# Reading an antibody interface, edit by edit

The target is a DUF6415 family natural product biosynthesis protein from Streptomyces.

Target sequence: MATTEQHHRPTATDIARDVQLAESLARWPGDQRAQACRERLRDYIQLLADPAETQVRLMPTSRARDVAEQSIRHARRLLADGRHGDPGACLALLAGAVRHLMQYAGMPR

Starting antibody Fv, numbered sequentially along each chain: VH: QVQLVQSGAEVKKPGASVKVSCKGSGYTFTDHFLHWVRQAPGQRLEWIGEILPGEDLTKYNQKFKGRVTLTVDISASTAYMELSSLRSEDTAVYYCARGAWLQPGNAFDIWGQGTLVTVSS VL: DVVMTQSPLSLPVTPGEPASISCRSSQSLSRSFFGNGLNWYLQKPGQSPQLLIYGISNRASGVPDRFSGSGSGTDFTLKISRVEAEDVGVYYCMQSGYKVITFGQGTKVEIK

Backbone model:
């Protein structure tokens, strides 16, 4: 059913737990959960990138805004580049990107 | 306040097992990894393993694989580390430590008070 | 396992003077966009370790600004700009970027 994705929209807590999980799995890239976790993190980047960009554009011009815009561009590049390089490093990069996007999109802990 | 409170000191003979408890309070127990670390007299800190409460995710330092089991009781907000087939070189202070929330580095931001386990004949 | 090597292992200091502790990893810790798993702890006499610095350079809550961390790749440094009597204890670096989390040998800081 096409609405299943919307019925299961992740909460802030769900995303935060997956970031925590991914940071552990980055040290254990052979764990069978790593691929599924990686795909969920990619989905989270797609979910959060536009809301995060919207909030960052409301910030006054500053060094902090510039860093935030750069972080959002990097997150989008992670989606485009696919599964390049060391699998553990890939999970760590995705987890970090999601963490930053959550902060910029205003999702509380 | 966030606390990790561990069970008391243990004296064991070689070949026995020990089970150390670690009760978390002041935070959501299932949000954080718990790590176990030991420190033998005069030695560096040594990581034993990690568990994420509420998930079937437990990882061990392979040095201890086969002898260590990490478990949790979520309703009691308590983690357990059981070490079997004890040897004299297992004499150490055993710590539980909480993984930091949404921070770079995977640091351990809260530590238990430590549990001395002495293994002697 | 990633070997963490601290230098010096013993560091007698005079209060008010600066102190610097080196930590070197046997493998690069530059594995992610958002930082490296390099952290610093202080174990004061008779106490559990306490977090000082996380992710190379971020001070933990309540840690005075006289503590600073820096480094990249395999070489990392903890600096104390002016040592105080309460800073005595053993300082450990820890890497959390590989399978087995590992600690340095410790650097004992004491008042001379």
């Amino acid at each position: 059913m096409a609405t299943t994705e919307q019925h299961h929209r992740p909460t802030a807590t769900d995303i935060a737990r997956d970031v925590q999980l991914a940071e552990s799995l980055a040290r254990w890239p052979g764990d069978q959960r790593a691929q599924a976790c990686r795909e969920r993190l990619r989905d989270y980047i797609q979910l959060l990138a536009d809301p995060a960009e919207t909030q960052v554009r409301l910030m006054p011009t500053s060094r902090a805004r510039d860093v935030a815009e750069q972080s959002i561009r990097h997150a989008r590049r992670l989606l485009a580049d696919g599964r390049h390089g060391d699998p553990g490093a890939c999970l760590a990069l995705l987890a970090g990107a999601v963490r930053h996007l959550m902060q910029y999109a205003g999702m509380p802990r | 306040q966030v606390q990790l409170v561990q069970s008391g000191a243990e004296v064991k003979k070689p070949g026995a097992s020990v089970k150390v408890s670690c009760k978390g309070s002041g935070y959501t127990f299932t949000d954080h990894f718990l790590h176990w670390v030991r420190q033998a007299p005069g030695q560096r800190l040594e990581w034993i393993g990690e568990i994420l409460p509420g998930e079937d995710l437990t990882k061990y330092n392979q040095k201890f694989k086969g002898r260590v089991t990490l478990t949790v009781d979520i309703s009691a907000s308590t983690a357990y580390m059981e070490l079997s087939s004890l040897r004299s070189e297992d004499t150490a202070v055993y710590y539980c430590a909480r993984g930091a929330w949404l921070q770079p580095g995977n640091a351990f931001d809260i530590w238990g008070q430590g549990t001395l386990v002495t293994v002697s004949s | 396992d990633v070997v963490m090597t601290q230098s010096p292992l013993s560091l007698p200091v005079t209060p008010g003077e600066p102190a610097s502790i080196s930590c070197r990893s046997s493998q690069s810790l530059s594995r992610s966009f958002f930082g490296n798993g390099l952290n610093w702890y202080l174990q004061k006499p008779g106490q559990s370790p306490q977090l000082l610095i996380y992710g190379i350079s971020n001070r933990a809550s309540g840690v005075p600004d006289r503590f600073s961390g820096s480094g990249s790749g395999t070489d990392f440094t903890l600096k104390i700009s002016r040592v105080e009597a309460e800073d005595v204890g053993v300082y450990y670096c820890m890497q959390s970027g590989y399978k087995v989390i590992t600690f340095g040998q410790g650097t004992k800081v004491e008042i001379k």

Every structure and outcome here is a computed prediction about the interface, and none comes from an experiment.

## 1. Heavy L57F

What happens when heavy L57F puts an aromatic ring in place of a leucine in CDR-H2?

The predicted effect is strongly positive. In the starting design, our first reference, the leucine rests against target L21 and R33. Phenylalanine keeps both and also reaches target S24 and L25, while heavy F33 and L52 gain contact with target L21. The broader side chain probably covers this helical surface more fully and helps its neighbours settle against it. This variant becomes the reference.

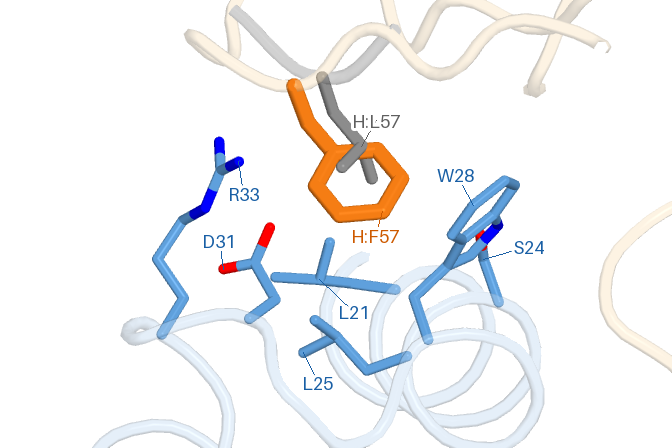
Heavy L57F is shown with target L21, S24, L25, W28, D31 and R33, with the old side chain gray, the new one orange and the target residues blue. Each close-up shows one of several predicted models, with close polar atoms joined by dashes; the text counts only contacts that most of the models share.

## 2. Heavy P53E + L102H

How does the design respond to heavy P53E + L102H, which brings polar side chains into CDR-H2 and CDR-H3?

The pair has a large negative predicted effect. The backbone of heavy P53 hydrogen-bonds to target R17, whereas the glutamate finds no lasting partner. Heavy L102 lies against target A16, V19, R99 and M102, but histidine only grazes target R99 and R109. The salt bridge from heavy E55 to target R17 also disappears, as does the hydrogen bond from heavy H32 to target R109.

Proline may hold its loop in shape, and leucine may suit the largely nonpolar patch better than histidine. The step cannot separate these explanations, and neither edit is kept.

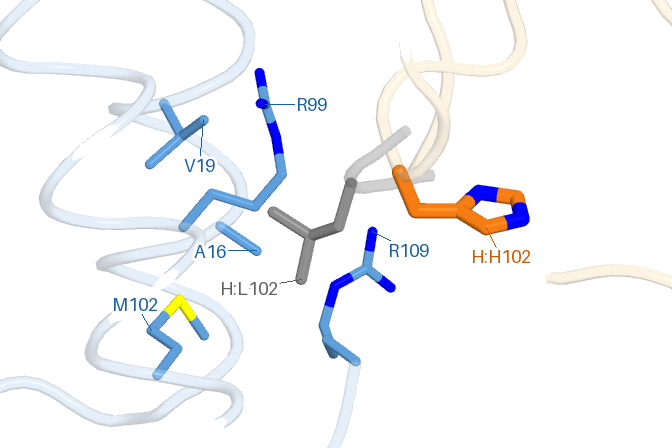
Heavy L102H is shown with target A16, V19, R99, M102 and R109.

## 3. Heavy E50D

Heavy E50D keeps a negative charge in CDR-H2 but shortens the side chain by one carbon, so what follows?

The predicted effect is strongly negative. Heavy E50 forms a salt bridge with target R27 and hydrogen bonds with target S24 and W28. With aspartate, the antibody cannot be placed reliably on the target, so there are no new contacts to interpret. A likely reason is that these polar bonds depend on reach as well as charge. The reference keeps its glutamate.

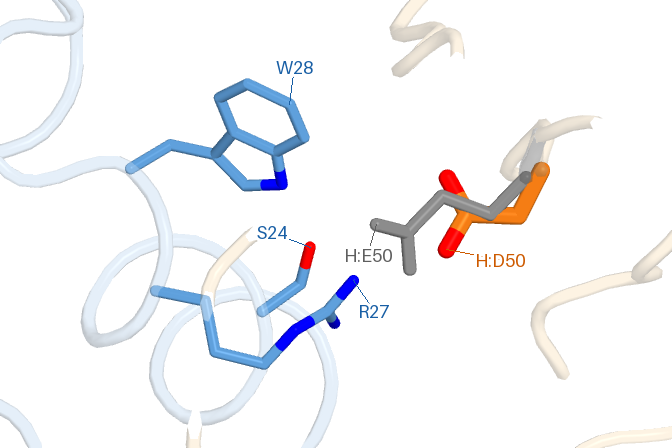
Heavy E50D, overlaid on the earlier design's pose, is shown with target S24, R27 and W28.

## 4. Heavy E50F

What if the same position takes a large, uncharged ring, as in heavy E50F?

Here too the predicted effect is negative by a wide margin, and the arrangement of the complex becomes uncertain. Phenylalanine has no charge to offer target R27 and no polar group to replace the bonds to target S24 and W28. Together with the aspartate result, this suggests that the site needs both the length and the chemistry of glutamate. The edit is dropped.

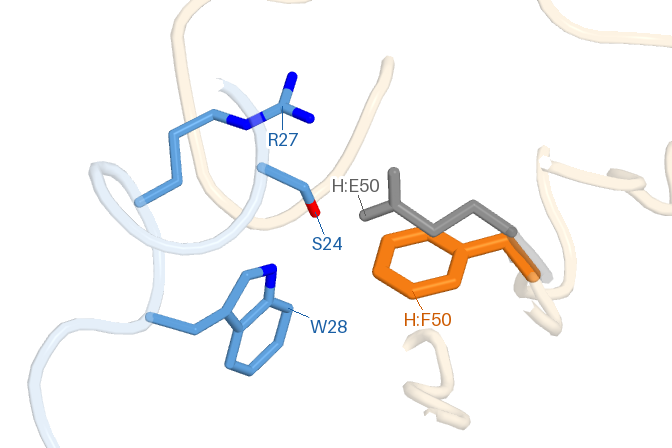
Heavy E50F is shown with target S24, R27 and W28.

## 5. Heavy W101N + L102Y

What comes of heavy W101N + L102Y, which removes an aromatic side chain from CDR-H3 and adds one next door?

The predicted effect is negative. Heavy W101 touches target A16, Q20 and R109, of which asparagine retains only Q20. Tyrosine at heavy 102 meets target A16 and R109 but gives up the leucine's packing against V19, R99 and M102. Target R109 also loses a salt bridge with heavy D31 and a hydrogen bond with heavy H32.

As in step 2, replacing the leucine accompanies a setback, which hints that its aliphatic shape matters, although neither step changes it alone. The reference stands.

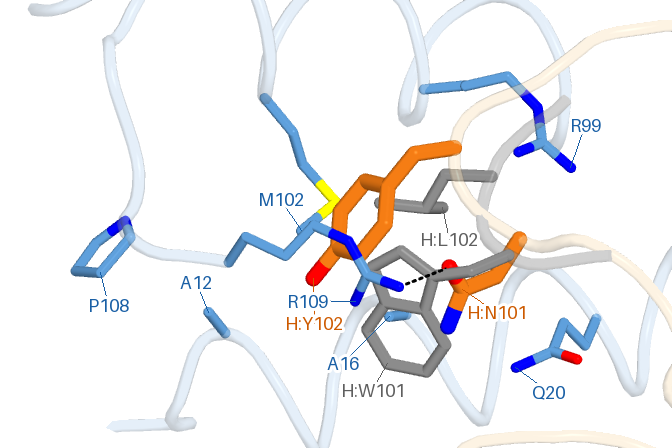
Heavy W101N + L102Y is shown with target residues including A16, Q20, R99, M102 and R109.

## 6. Light G37Y

What does light G37Y do by placing a tyrosine where CDR-L1 has no side chain?

This edit has a positive predicted effect. The glycine makes no consistent contact, while tyrosine reaches target A92. Light S32 also comes to rest against target L93, and heavy K59 no longer sits close to the similarly charged target R33. The ring plausibly fills unused space over the small alanine side chain. The edit joins heavy L57F in the reference.

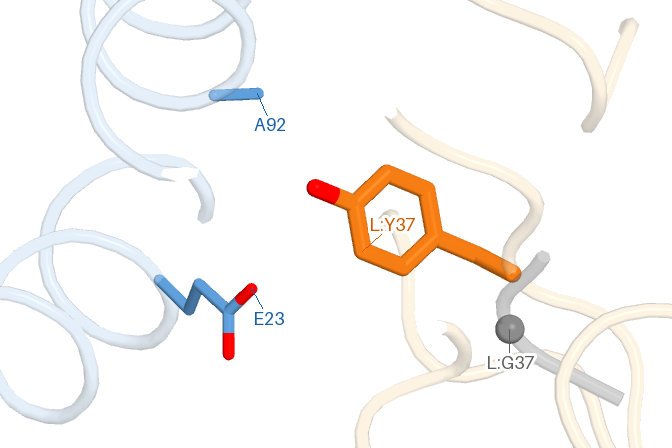
Light G37Y is shown with target E23 and A92.

## 7. Heavy A100G

How does removing a methyl group from CDR-H3 with heavy A100G play out?

The predicted effect is about neutral. Alanine only brushes target Q20, and glycine does the same. The methyl group seems to contribute little to the interface, and the reference keeps alanine.

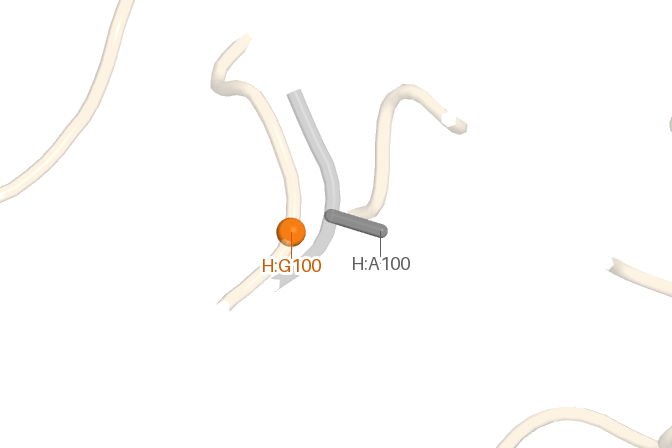
Heavy A100G is shown with no target residue near enough to draw.

## 8. Heavy P104Q

Further along CDR-H3, what happens when heavy P104Q trades a rigid proline for a flexible, polar glutamine?

The prediction is essentially unchanged. Proline has a glancing contact with target R99, and glutamine skims both R99 and H100. Elsewhere, heavy K59 loses its packing against target D31 and again lies near target R33. Heavy 104 appears too peripheral for the new amide to find a firm partner, and the edit is not carried forward.

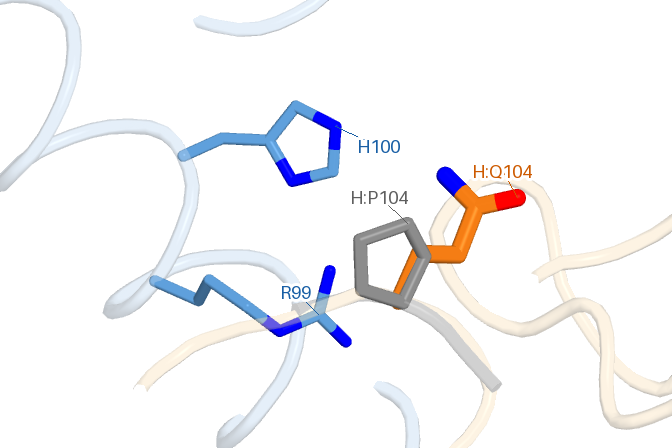
Heavy P104Q is shown with target R99 and H100.

## 9. Heavy H32Y

What is the result of exchanging one ring for another in CDR-H1 with heavy H32Y?

The exchange is negative in its predicted effect. Histidine hydrogen-bonds to target R109, whereas tyrosine loses that bond and makes only faint contact with target Q20. Packing also falls away between heavy W47 and target W28, heavy W101 and target R109, and light S32 and target L93.

Tyrosine can form hydrogen bonds, but its hydroxyl sits farther out than the ring nitrogens of histidine and may miss the arginine. The histidine stays.

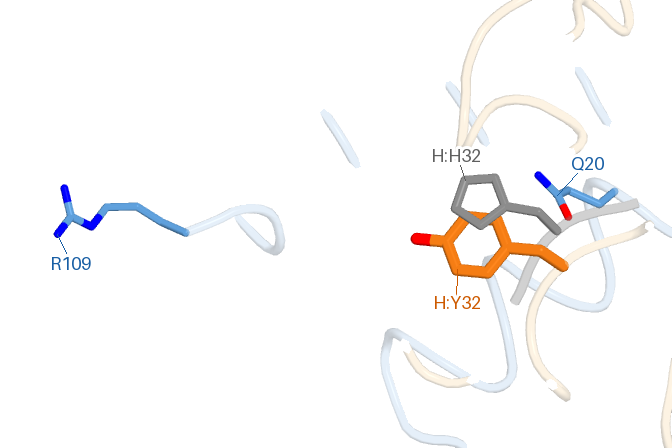
Heavy H32Y is shown with target Q20 and R109.

## 10. Heavy D31E + E50D

What if one acid grows in CDR-H1 while another shrinks in CDR-H2, as in heavy D31E + E50D?

A large negative effect is predicted. In the reference, heavy D31 bonds to target Q20 through its backbone, and heavy E50 engages target S24, R27 and W28. The variant has no dependable placement on the target. Heavy E50D does this alone in step 3, so it could account for the whole result, leaving the effect of heavy D31E unknown. Both edits are set aside.

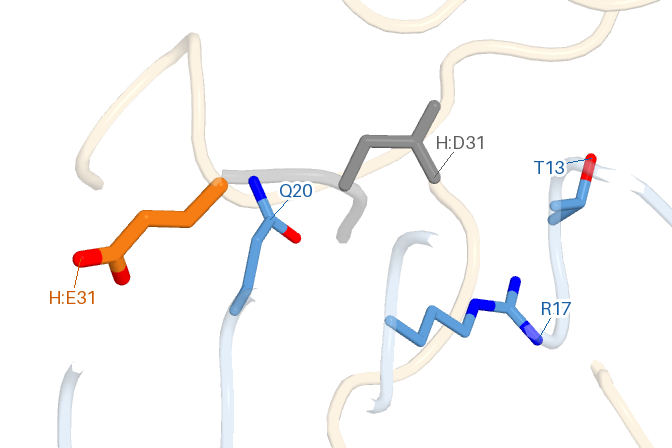
Heavy D31E is shown with target T13, R17 and Q20.

## 11. Heavy H32Q + K59V

How does heavy H32Q + K59V fare, with an amide in CDR-H1 and a short nonpolar side chain in CDR-H2?

Its predicted effect is negative. Like tyrosine before it, glutamine loses the hydrogen bond to target R109 and merely grazes target Q20. Heavy K59 lies along target W28 and forms a salt bridge with target D31, while valine keeps only the W28 contact. Target W28 also loses its contacts with heavy W47 and E50, and heavy W101 stops packing against target Q20.

Each edit removes a polar interaction, so either or both may be responsible. The reference is unchanged.

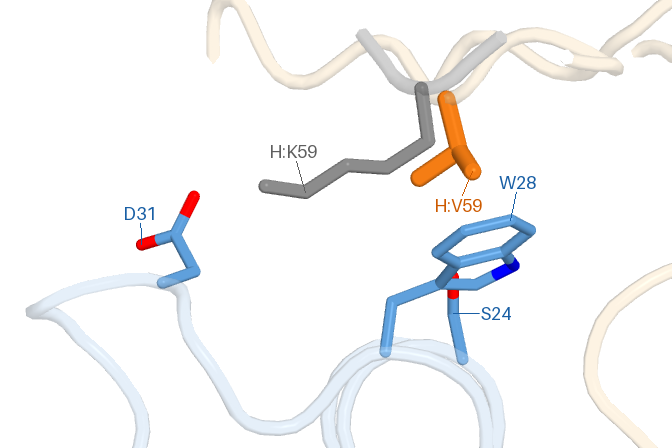
Heavy K59V is shown with target S24, W28 and D31.

## 12. Light F33V

What follows when light F33V reduces a CDR-L1 ring to a small branched side chain?

The predicted effect is close to nil. Phenylalanine leans on target Q70 and H74, and valine holds on to H74 alone. The ring's extra contact appears dispensable, but its removal brings no clear gain, so the reference keeps phenylalanine.

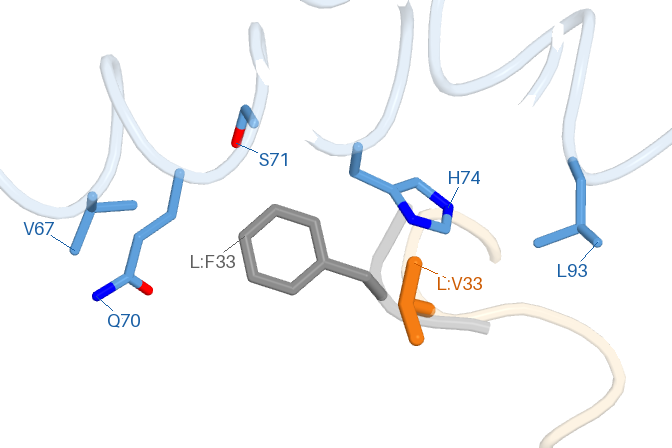
Light F33V is shown with target V67, Q70, S71, H74 and L93.

## 13. Heavy P104V

What does heavy P104V do at the CDR-H3 position where glutamine was tried?

It comes out roughly neutral in the prediction. Valine, like proline, scarcely reaches target R99, and heavy K59 again approaches target R33. With polar and nonpolar replacements giving similar results, this position looks tolerant. The edit is not kept.

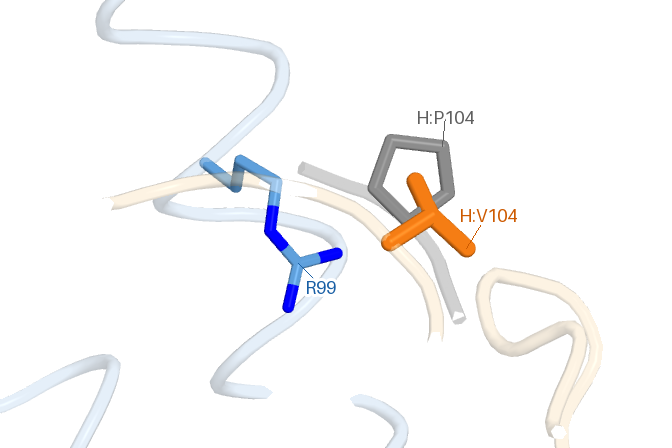
Heavy P104V is shown with target R99.

## 14. Heavy W101V + light F33G

What happens when heavy W101V + light F33G removes aromatic side chains from both CDR-H3 and CDR-L1?

The predicted effect is positive. Valine keeps the tryptophan's contact with target Q20 but lets go of A16 and R109. Glycine leaves target Q70 and H74 and lightly touches A89, A92 and L93. Meanwhile, heavy F33 gains a backbone hydrogen bond to target Q20, and light F34 exchanges target H74 for A26.

There are apparent costs too: light R31 loses its salt bridge with target D86, light S32 leaves target L93, and heavy K59 sits near target R33. Smaller side chains may let the loops settle differently, but the contacts do not clearly explain the gain, and neither edit can take the credit alone. Both enter the reference.

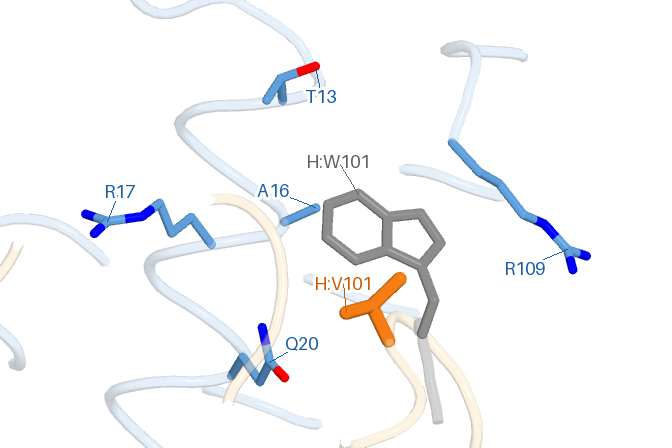
Heavy W101V is shown with target T13, A16, R17, Q20 and R109.

## What the predictions favor

The best design of the series carries heavy L57F + heavy W101V + light F33G + light G37Y. It ranks far above the start, and its interface is predicted with confidence.

Its sequence is: VH: QVQLVQSGAEVKKPGASVKVSCKGSGYTFTDHFLHWVRQAPGQRLEWIGEILPGEDFTKYNQKFKGRVTLTVDISASTAYMELSSLRSEDTAVYYCARGAVLQPGNAFDIWGQGTLVTVSS VL: DVVMTQSPLSLPVTPGEPASISCRSSQSLSRSGFGNYLNWYLQKPGQSPQLLIYGISNRASGVPDRFSGSGSGTDFTLKISRVEAEDVGVYYCMQSGYKVITFGQGTKVEIK

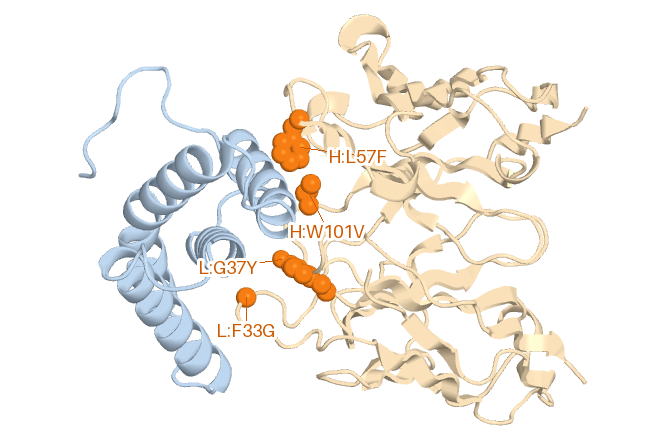
The whole final complex is shown with the target pale blue, the binder pale orange and the side chains that differ from the start as orange spheres.

The predictions favor an interface built around CDR-H2. Heavy 50 calls for glutamate, which reaches target S24, R27 and W28, and heavy 57 for a broad hydrophobic ring over target L21 and L25. Around them, heavy T30, P53 and E55 engage target R17, while heavy D31 and F33 bond to target Q20. Proline at heavy 53, lysine at heavy 59 facing target D31, and leucine at heavy 102 against target A16, V19 and M102 all seem worth keeping, though that evidence comes from paired edits.

On the light chain, tyrosine is favored at position 37, where it hydrogen-bonds to target E23 in the final complex, and light K99 and I101 help surround target R27. Histidine is preferred at heavy 32, although its bond to target R109 is not among the final design's main contacts. Heavy 100 and 104 tolerate the replacements tried, and valine at heavy 101 with glycine at light 33 is favored as a pair.

Above all, the predictions argue against shortening heavy E50 or replacing it with a nonpolar ring. More tentatively, they discourage polar rings at heavy 102 and the loss of charge at heavy 59. They favor added bulk where it reaches new target surface while preserving the polar bonds around it.